This design problem pairs a nanobody, a single-domain antibody of 122 residues, with a thioesterase domain-containing protein from the fungal family Microascaceae. The binding effects and structures described here are computed predictions; none has been measured in a laboratory.

Target sequence: MKPSVQRDLEHFRSNPWCSSYLESPNLVIETPAGRNEKPGHGDALFARTLNTPDTIAAYLTFHKEPQRRGSLVPQIYAFLTLRPGLNGWPGICHGGIVVTIIDEVTGQLIDVNQRNGAIPHPMLVTAYLNTEFIRPVAVPSTILVKARITNLEGRKCHVETTIESQQGRVLAVGKGLFVAMKEKL

Starting nanobody: QVQLVESGGGSAQPGGSLRLSCAVSGSLSKDYLVGWFRQAPGKQRELVARISSEGSIINYADSVKGRFTISRDNGWNTVYLQSNSLKPEDSAVYYCNVKVKIMKRGFNSQYWGQGTQVTVSS

A model of the two together, with the target as the first chain:
Amino acid sequence: MKPSVQRDLEHFRSNPWCSSYLESPNLVIETPAGRNEKPGHGDALFARTLNTPDTIAAYLTFHKEPQRRGSLVPQIYAFLTLRPGLNGWPGICHGGIVVTIIDEVTGQLIDVNQRNGAIPHPMLVTAYLNTEFIRPVAVPSTILVKARITNLEGRKCHVETTIESQQGRVLAVGKGLFVAMKEKL
Amino acid sequence: QVQLVESGGGSAQPGGSLRLSCAVSGSLSKDYLVGWFRQAPGKQRELVARISSEGSIINYADSVKGRFTISRDNGWNTVYLQSNSLKPEDSAVYYCNVKVKIMKRGFNSQYWGQGTQVTVSS
């Protein structure tokens, strides 16, 4: 386990709310793919710019291990700890960052399914992401993001993603469509 | 930086077997896909099978399901295509392909081998 994964895991385990989720059996717990910068500065936003003690100070995803290889992982969960560098209004996460977090966690769900073979397409791009802002996302805070595939057919992947507070209140909902690009042969 | 060397091509009779190998070397991140593609004369190149760097089988073409098996060795530097029950329509140049992750939803940087000929008697 990488040192950064262990640090974030210890951070979330120190929070009884997060710990209650992380105690579930048969979890795959990961540093999200977006926390590792790729060639050409790919994923620089979450790997570097929003990877500071004053922005997104900790970020992990987890999902239940599928029983069979290649089975769809229909849902993942993420914990993120948000700090004042993300403010729009004082003490409130900027709405653009809320959308950015939804897109990021949705992307991790797609990555998991690309790696395990349930999504056979090597590249999916966002077609649209419709976001409803229900309640302010407080800062500082720790949030729970849930992303689930609602339909996977042909080249299209529909995902619904919610952000929840520690009190279990829904703060935002995103409904998105991601489309496979044609593979260059 | 990344080098792919195919081997194991050749001639076979219908019903025969060949084992294709792709040795992958060079600087690679941990997240990549290895695929076997094939191209027959006058036809478009097509995906045959694909496996992740973690060893998860991603896809088989419908035309090879149950006959071909993609795998990798324990050292994860060589990917195999065990091609059983060969048919004349399997005759093609077979290419190894590596796709490298450029961002969390995109394996779109790629490398190709030089290809190895498989010929199945009609």

Residues are numbered sequentially along each chain, so both proteins have, for example, a residue 104. In the starting model, the nanobody's third loop, CDR3, does most of the work. Its Lys104 forms salt bridges (pairings of opposite charges) with the target's Asp43 and Glu104. Its Arg105 pairs with the target's Asp103 and lies against Gly107, Ile110 and Phe178 of the target. Its Phe107 covers the target's Pro122, while Lys101 pairs with the target's Asp111. CDR2 takes a second patch: binder Ile58 rests on target Gly117 and Pro120, Glu54 pairs with target Arg115, and Arg50 joins CDR3's Lys99 in pairing with target Glu183.

Each round swaps residues in the current lead, the best design so far. A variant replaces the lead only if it is predicted to bind better.

## Round 1: I102W/K104D/R105Y/G106E

According to the prediction, the I102W/K104D/R105Y/G106E variant binds the target far worse than the current lead, which is still the starting design. All four positions are in CDR3. Lys104 had paired with the target's Asp43 and Glu104, and Arg105 had bonded to target residues around Gln114 and Leu124. Ile102 and Gly106 made only light contact. The variant has no reliable predicted placement, so its new contacts cannot be read. One likely contributor is K104D, which sets an acid against two target acids, though the round cannot separate the four swaps.

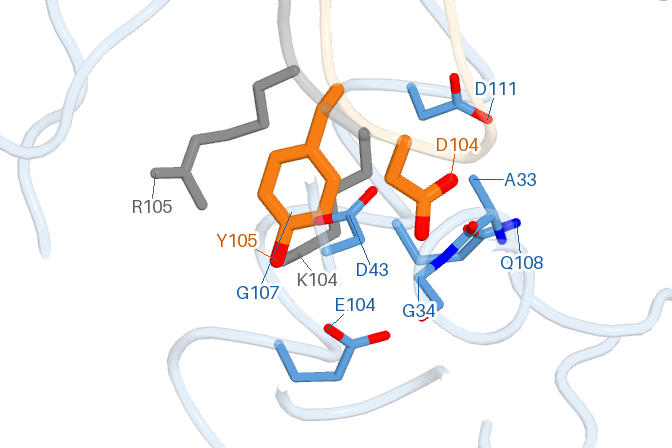
K104D and R105Y laid onto the earlier design's pose, old side chains in gray and new ones in orange, near the target's Asp43, Glu104 and Gly107 in blue. Dashes in these pictures mark polar contacts in a single prediction; the text counts only contacts that most of the models share.

## Round 2: I57T/I58L/K99S/R105Y

Here's my read on I57T/I58L/K99S/R105Y: probably a gain in predicted affinity. The set becomes the current lead. In CDR3, Tyr105 gives up Arg105's salt bridge to the target's Asp103 and its bonds to Leu124 and Thr126, but it packs against target Gly107, Ile110, Leu124 and Phe178. Ser99 loses Lys99's pairing with target Glu183, which Arg50 still holds. In CDR2, Leu58 keeps Ile58's place on target Gly117 and Pro120, Thr57 touches Gly117 lightly, and neighboring Asn59 now reaches Pro120. Binder Asn108 loses its contact with target Met123. A plausible reason for the gain is that an aromatic ring suits this largely nonpolar pocket, but the four swaps arrive together.

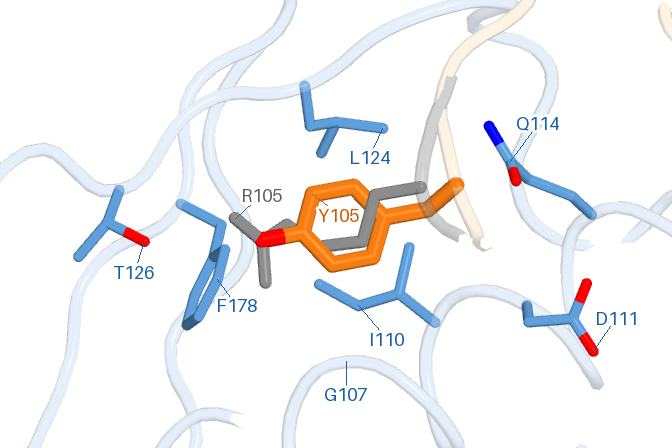
R105Y, with the target's Gly107, Ile110, Leu124 and Phe178 around it.

## Round 3: R50N/L58Y/K101H/K104T

Note re R50N/L58Y/K101H/K104T: predicted to weaken affinity for the target severely. The lead stays. Before the swaps, three basic binder residues face target acids: Arg50 meets Glu183, Lys101 meets Asp111, and Lys104 meets Asp43 and Glu104. Leu58 covers target Gly117 and Pro120. Afterward the model finds no dependable way to dock the nanobody. Asn and Thr carry no charge and His is often neutral, so weakened charge pairing may explain much of the loss; L58Y's share is unknown.

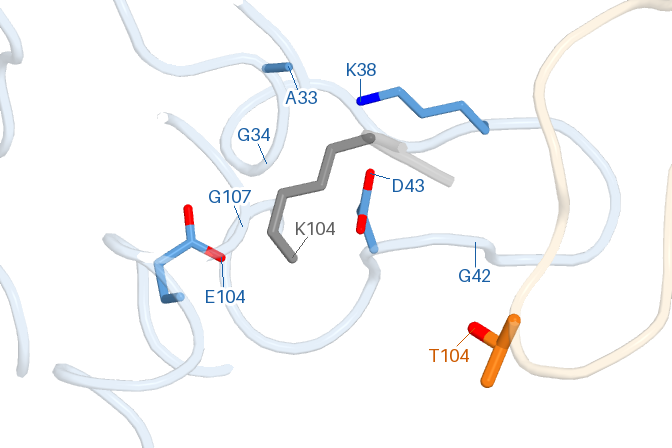
K104T laid onto the earlier design's pose, near the target's Asp43 and Glu104.

## Round 4: L33V/R50N/M103Y/Y105V

If we introduce L33V/R50N/M103Y/Y105V, what we will see is much looser predicted binding. The lead is unchanged. Leu33, in CDR1, had packed on the target's Pro122, next to Arg50, which also pairs with target Glu183. In CDR3, Met103 had only brushed target Lys38 and Asp43, while Tyr105 filled the pocket by Ile110 and Phe178. None of these contacts can be traced in the variant, whose docking is uncertain. Val105 is smaller than Tyr and has no ring, so it probably fills that pocket less well, but the other swaps may matter as much.

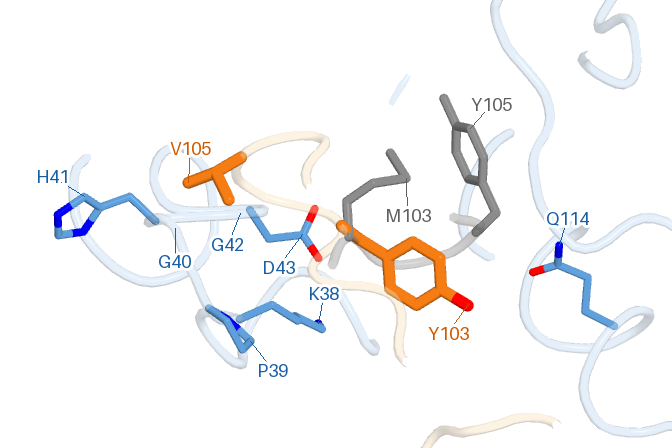
M103Y and Y105V laid onto the earlier design's pose, near the target's Lys38, Asp43 and Gln114.

## Round 5: K104N/Y105E/G106S/F107I

It seems that K104N/Y105E/G106S/F107I, when placed in the current lead, is unfavorable to predicted binding. The lead holds. Here the model moves the nanobody to a different site. Asn104 now packs on the target's Arg148, and Glu105 pairs with target Lys146 while lying near the like-charged Glu164. Ser106 bonds with target Gln75 and Tyr77, and Ile107 sits among Leu27, Phe62, Lys64 and Tyr77. The original site may have lost its pull because Asn104 has no positive charge to offer Asp43 and Glu104. The new contacts do not make up the difference in the prediction.

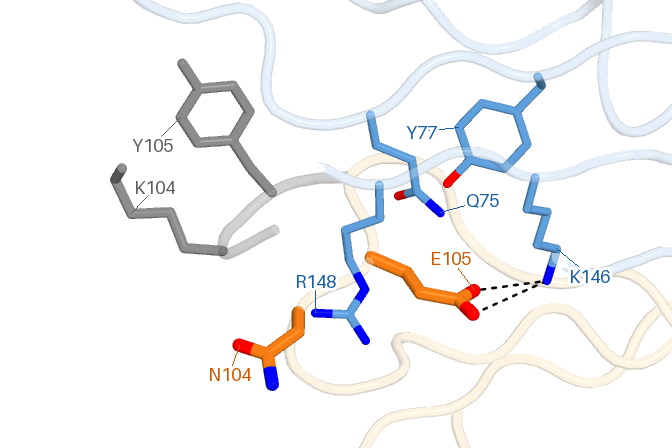
K104N and Y105E, with the old binder laid onto the new pose, near the target's Gln75, Tyr77, Lys146 and Arg148.

## Round 6: R50Y/S56A/I102Y/Y105R

It seems that the R50Y/S56A/I102Y/Y105R variant binds the target far less strongly than the current lead, as predicted. Nothing is carried forward. Arg50 had paired with the target's Glu183, Ser56 in CDR2 had packed on target Arg69 and Asn116, and Ile102 had lightly touched target residues near Pro39. Y105R restores the starting residue, yet the prediction no longer gives a trustworthy pose. Since the starting design held this site with Arg105, that swap alone is unlikely to account for the collapse.

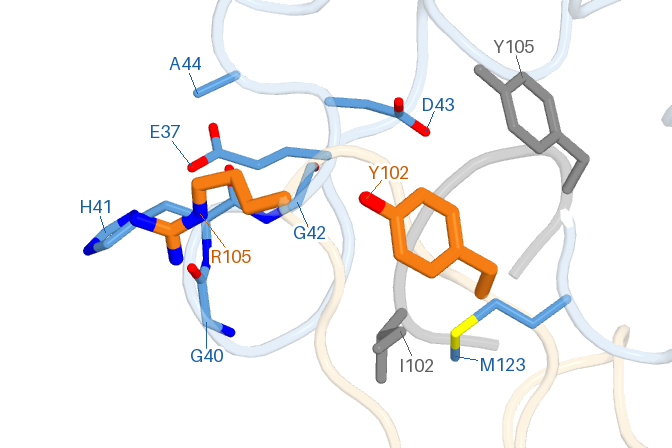
I102Y and Y105R laid onto the earlier design's pose, near the target's Gly42, Asp43 and Met123.

## Round 7: K30D/R50N/I102L/Y105M

According to the prediction, the K30D/R50N/I102L/Y105M variant binds the target far worse than the current lead, which stays in place. Lys30, in CDR1, had no steady contact to lose, and Ile102 had only light ones. Arg50 and Tyr105 had more at stake: a salt bridge to the target's Glu183 and the packing around target Ile110 and Phe178. The variant's position on the target is left unresolved. Asn50 cannot replace Arg50's charge, which is a likely part of the loss, though not a proven one.

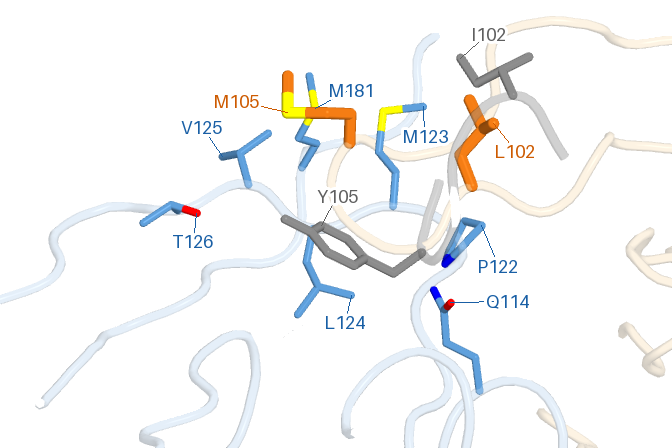
I102L and Y105M laid onto the earlier design's pose, near the target's Gln114, Pro122, Met123 and Leu124.

## Round 8: R50K/L58F/K101D/F107L

Here's my read on R50K/L58F/K101D/F107L: probably a large loss in predicted affinity. The lead remains. Lys50 keeps the positive charge that faces the target's Glu183, and Phe58 keeps a nonpolar side chain over target Gly117 and Pro120. Leu107 replaces the ring that had covered target Pro122. The model cannot settle on a pose. The harshest change is probably K101D, which turns a partner of the target's Asp111 into a second acid beside it, but the swaps are not tested apart.

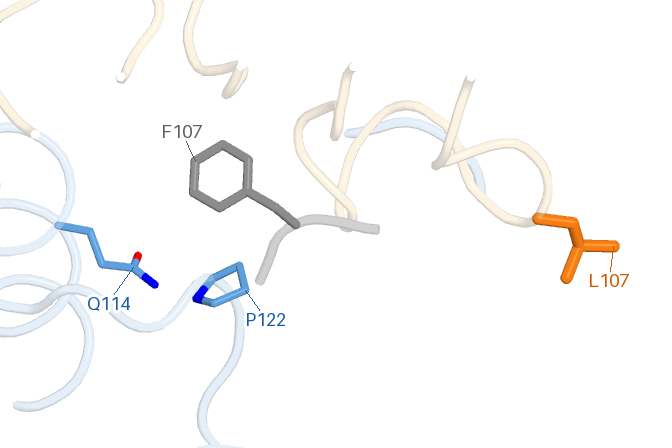
F107L laid onto the earlier design's pose, near the target's Gln114 and Pro122.

## Round 9: N59G/K101R/I102Y/F107G

Note re N59G/K101R/I102Y/F107G: predicted to weaken affinity for the target severely. The lead is kept. Asn59 had packed on the target's Pro120, Lys101 had paired with target Asp111, and Phe107 had covered target Pro122 while its backbone bonded to that residue's backbone. The variant yields no clear docked arrangement. Arg101 preserves the charge, so the larger concern may be Gly107, which has no side chain to cover Pro122.

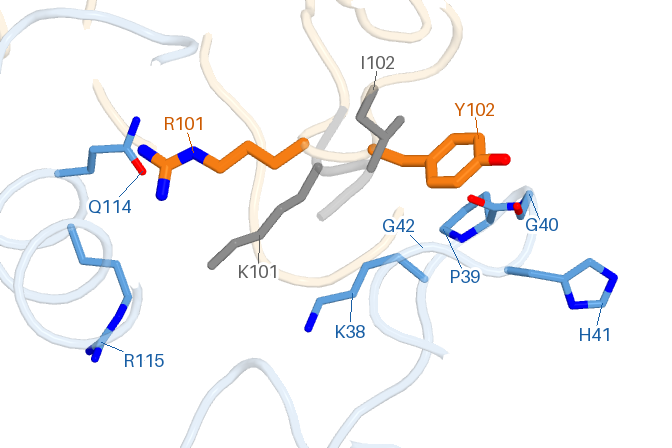
K101R and I102Y laid onto the earlier design's pose, near the target's Lys38, Pro39, Gln114 and Arg115.

## Round 10: G55E/K104G

If we introduce G55E/K104G, what we will see is much looser predicted binding. The lead does not change. Gly55, in CDR2, had made a hydrogen bond through its backbone to the target's Arg69. Lys104 had been the charged center of CDR3, paired with target Asp43 and Glu104. With both replaced, the predicted placement falls apart. Gly104 removes the entire charged side chain, a likely cause, though G55E cannot be ruled out.

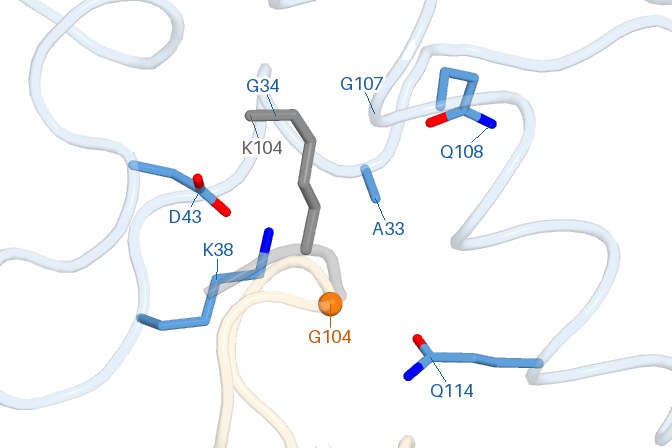
K104G laid onto the earlier design's pose, near the target's Ala33, Asp43 and Gly107.

## Round 11: E54Q/S56N

It seems that E54Q/S56N, when placed in the current lead, is inconsequential for predicted binding. The lead therefore stays as it was. Both swaps are at the CDR2 edge. Glu54 had packed on the target's Arg115, and Gln54 now touches Arg115 and Arg69 only lightly. Asn56 gives up Ser56's contact with target Arg69 but still packs on Asn116, and its side chain gains a hydrogen bond to the backbone of Arg115. The small loss and the small gain may roughly cancel.

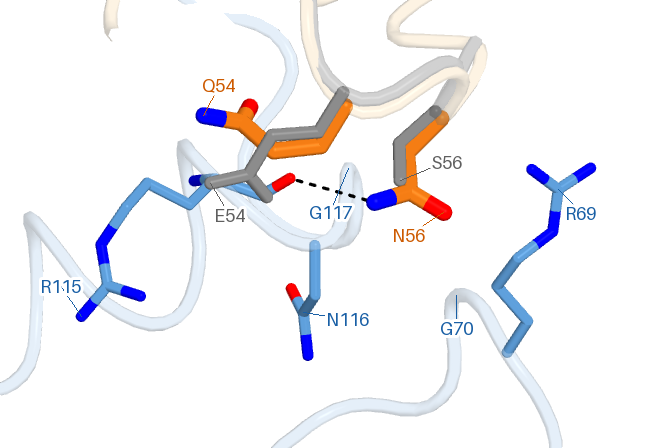
E54Q and S56N, near the target's Arg69, Arg115 and Asn116.

## Round 12: S56G/N59T

It seems that the S56G/N59T variant binds the target more strongly than the current lead, as predicted. Both swaps join the lead. On paper the contacts grow thinner: Gly56 only grazes target Arg115, Asn116 and Gly117, where Ser56 had packed on Arg69 and Asn116, and Thr59 touches target Pro120 more lightly than Asn59 did. In return, the unchanged Ser52 of CDR2 now packs on target Arg115. That one addition does not clearly explain the gain, and the two swaps are not separated.

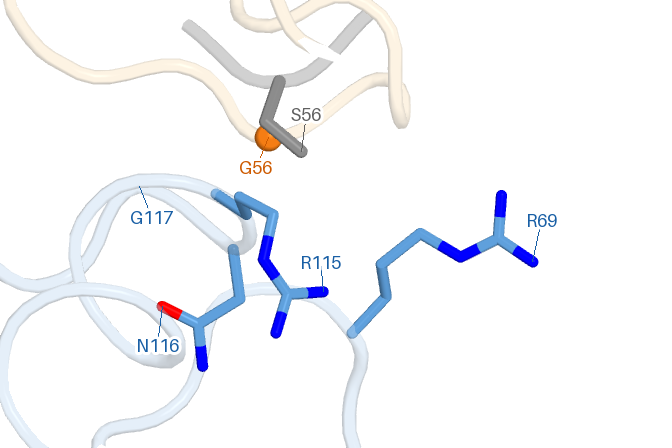
S56G, near the target's Arg69, Arg115, Asn116 and Gly117.

## Round 13: L58R/K104R/G106S/F107P

According to the prediction, the L58R/K104R/G106S/F107P variant binds the target far worse than the current lead, which is retained. Leu58 had rested on the target's Gly117 and Pro120, and Gly106 had made slight contact near target Pro122. Arg104 keeps the positive charge that faces Asp43 and Glu104, yet no convincing pose emerges, so charge at 104 is not enough to rescue this set. Pro107 may be costly because it lacks Phe107's ring and stiffens the backbone where the loop bonds to Pro122.

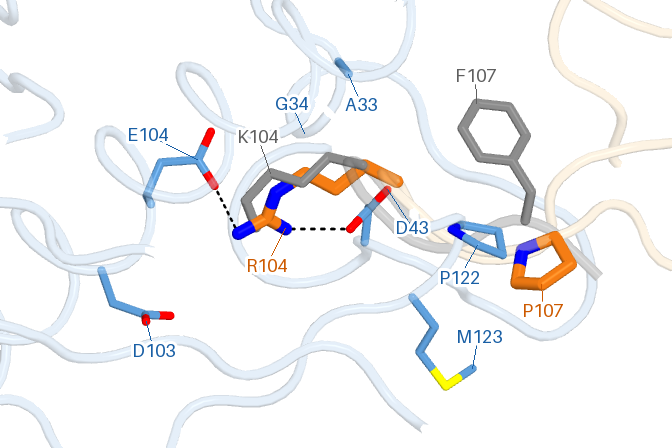
K104R and F107P, near the target's Asp43, Glu104, Pro122 and Met123.

## Round 14: S52T/E54Q/G56Q/Y105A

Here's my read on S52T/E54Q/G56Q/Y105A: probably a loss in predicted affinity. The lead is untouched. This time the contacts remain readable. Thr52 loses Ser52's hydrogen bond to the backbone of the target's Arg115, and Gln54 loses Glu54's salt bridge to Arg115, gaining a backbone bond to Arg69. Gln56 packs on target Arg69 and Asn116. Ala105 keeps contact with target Ile110 and adds backbone bonds to Asp111 and Leu124, but no longer packs on Gly107 or Phe178. Ala is probably too small to fill Tyr105's pocket, although the CDR2 losses may contribute.

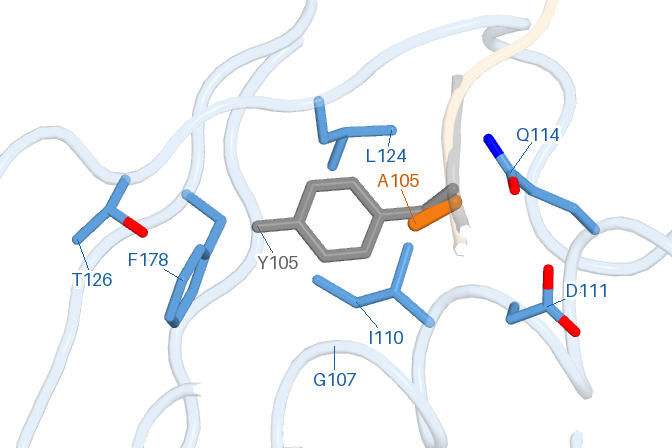
Y105A, near the target's Gly107, Ile110, Leu124 and Phe178.

## Round 15: L58K/K104L/Y105F/F107I

Note re L58K/K104L/Y105F/F107I: predicted to weaken affinity for the target severely. The lead stands. Lys58 puts a charge where Leu58 had packed on the target's Gly117 and Pro120, and Ile107 replaces the ring over target Pro122. Phe105 keeps its ring and loses only Tyr's hydroxyl. The variant has no well-defined pose. Leu104 cannot pair with target Asp43 and Glu104, which is a probable contributor, but the effect of Y105F by itself remains unknown.

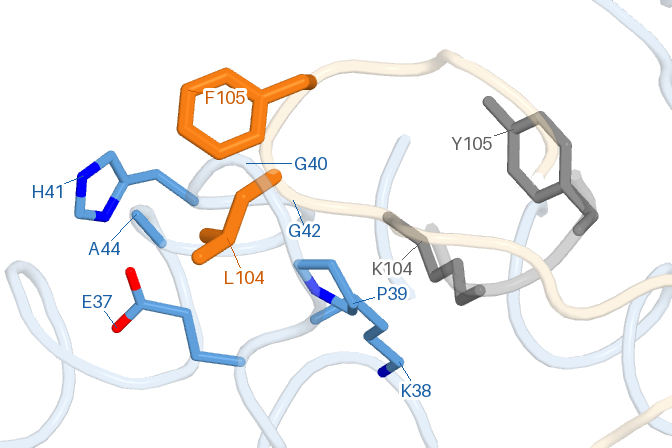
K104L and Y105F laid onto the earlier design's pose, near the target's Lys38, Pro39 and Gly42.

## Round 16: E54D/T59K/K101R/F107L

If we introduce E54D/T59K/K101R/F107L, what we will see is much looser predicted binding. The lead is not replaced. Glu54 had paired with the target's Arg115, Thr59 had lightly touched target Pro120, Lys101 had paired with target Asp111, and Phe107 had packed on target Gln114 and Pro122. Asp54 and Arg101 preserve their charges, yet the model offers no firm docking. Leu107's missing ring may matter, but the old contacts do not single out a cause.

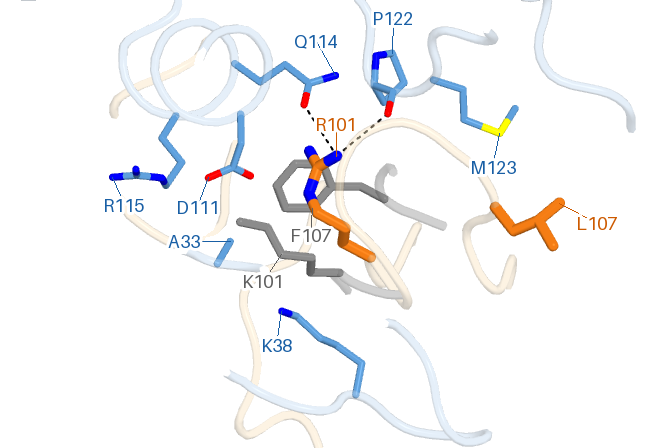
K101R and F107L, near the target's Asp111, Gln114, Arg115 and Pro122.

## The finished design

The best design is the round 12 lead. It carries S56G, I57T, I58L, N59T, K99S and R105Y, and is predicted to bind far better than the starting nanobody.

Final nanobody: QVQLVESGGGSAQPGGSLRLSCAVSGSLSKDYLVGWFRQAPGKQRELVARISSEGGTLTYADSVKGRFTISRDNGWNTVYLQSNSLKPEDSAVYYCNVSVKIMKYGFNSQYWGQGTQVTVSS

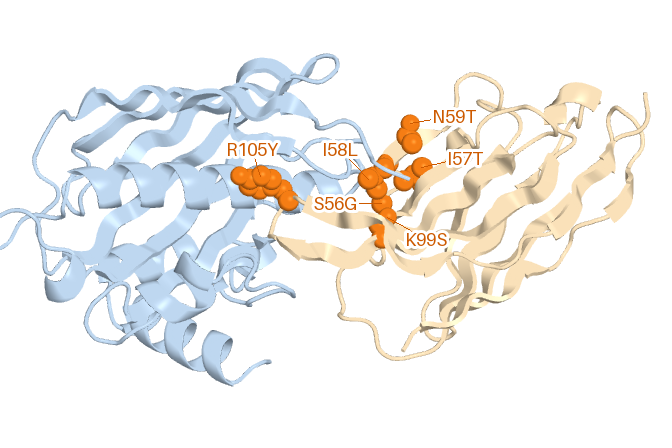
The whole final complex, with the target in pale blue, the binder in pale orange, and the side chains that differ from the start as orange spheres.

## What this target wants from a binder

The predictions favor a CDR3 with a basic center and aromatic neighbors. At 104, Lys pairs with the target's Asp43 and Glu104. Asp, Thr, Asn, Gly, Arg and Leu all appear in losing sets, so Lys itself is the safest choice, even over Arg. At 101, Lys faces target Asp111; His, Asp and Arg fare no better in company.

At 105, Tyr suits the pocket formed by target Gly107, Ile110, Leu124 and Phe178. Smaller, acidic or basic replacements accompany losses, and Phe is unresolved. At 107, Phe covers target Pro122, and no set with Ile, Leu, Gly or Pro there succeeds.

In CDR2, Arg50 is worth keeping opposite target Glu183, since Asn, Tyr and even Lys occur only in losing sets. Leu58 fits over target Gly117 and Pro120, while sets with aromatic or basic residues there lose. Small residues at 56 and 59 belong to the best design, though their separate effects are unknown. Position 54 seems more forgiving: Gln is neutral in one pair, but part of a weaker set later.

Above all, the predictions advise against placing acids at 101 or 104, where the target is already acidic, and against changing several of these anchor positions at once. Because most swaps were tested in groups, single changes at 50, 58, 101, 104 and 107 would be the most informative next tests.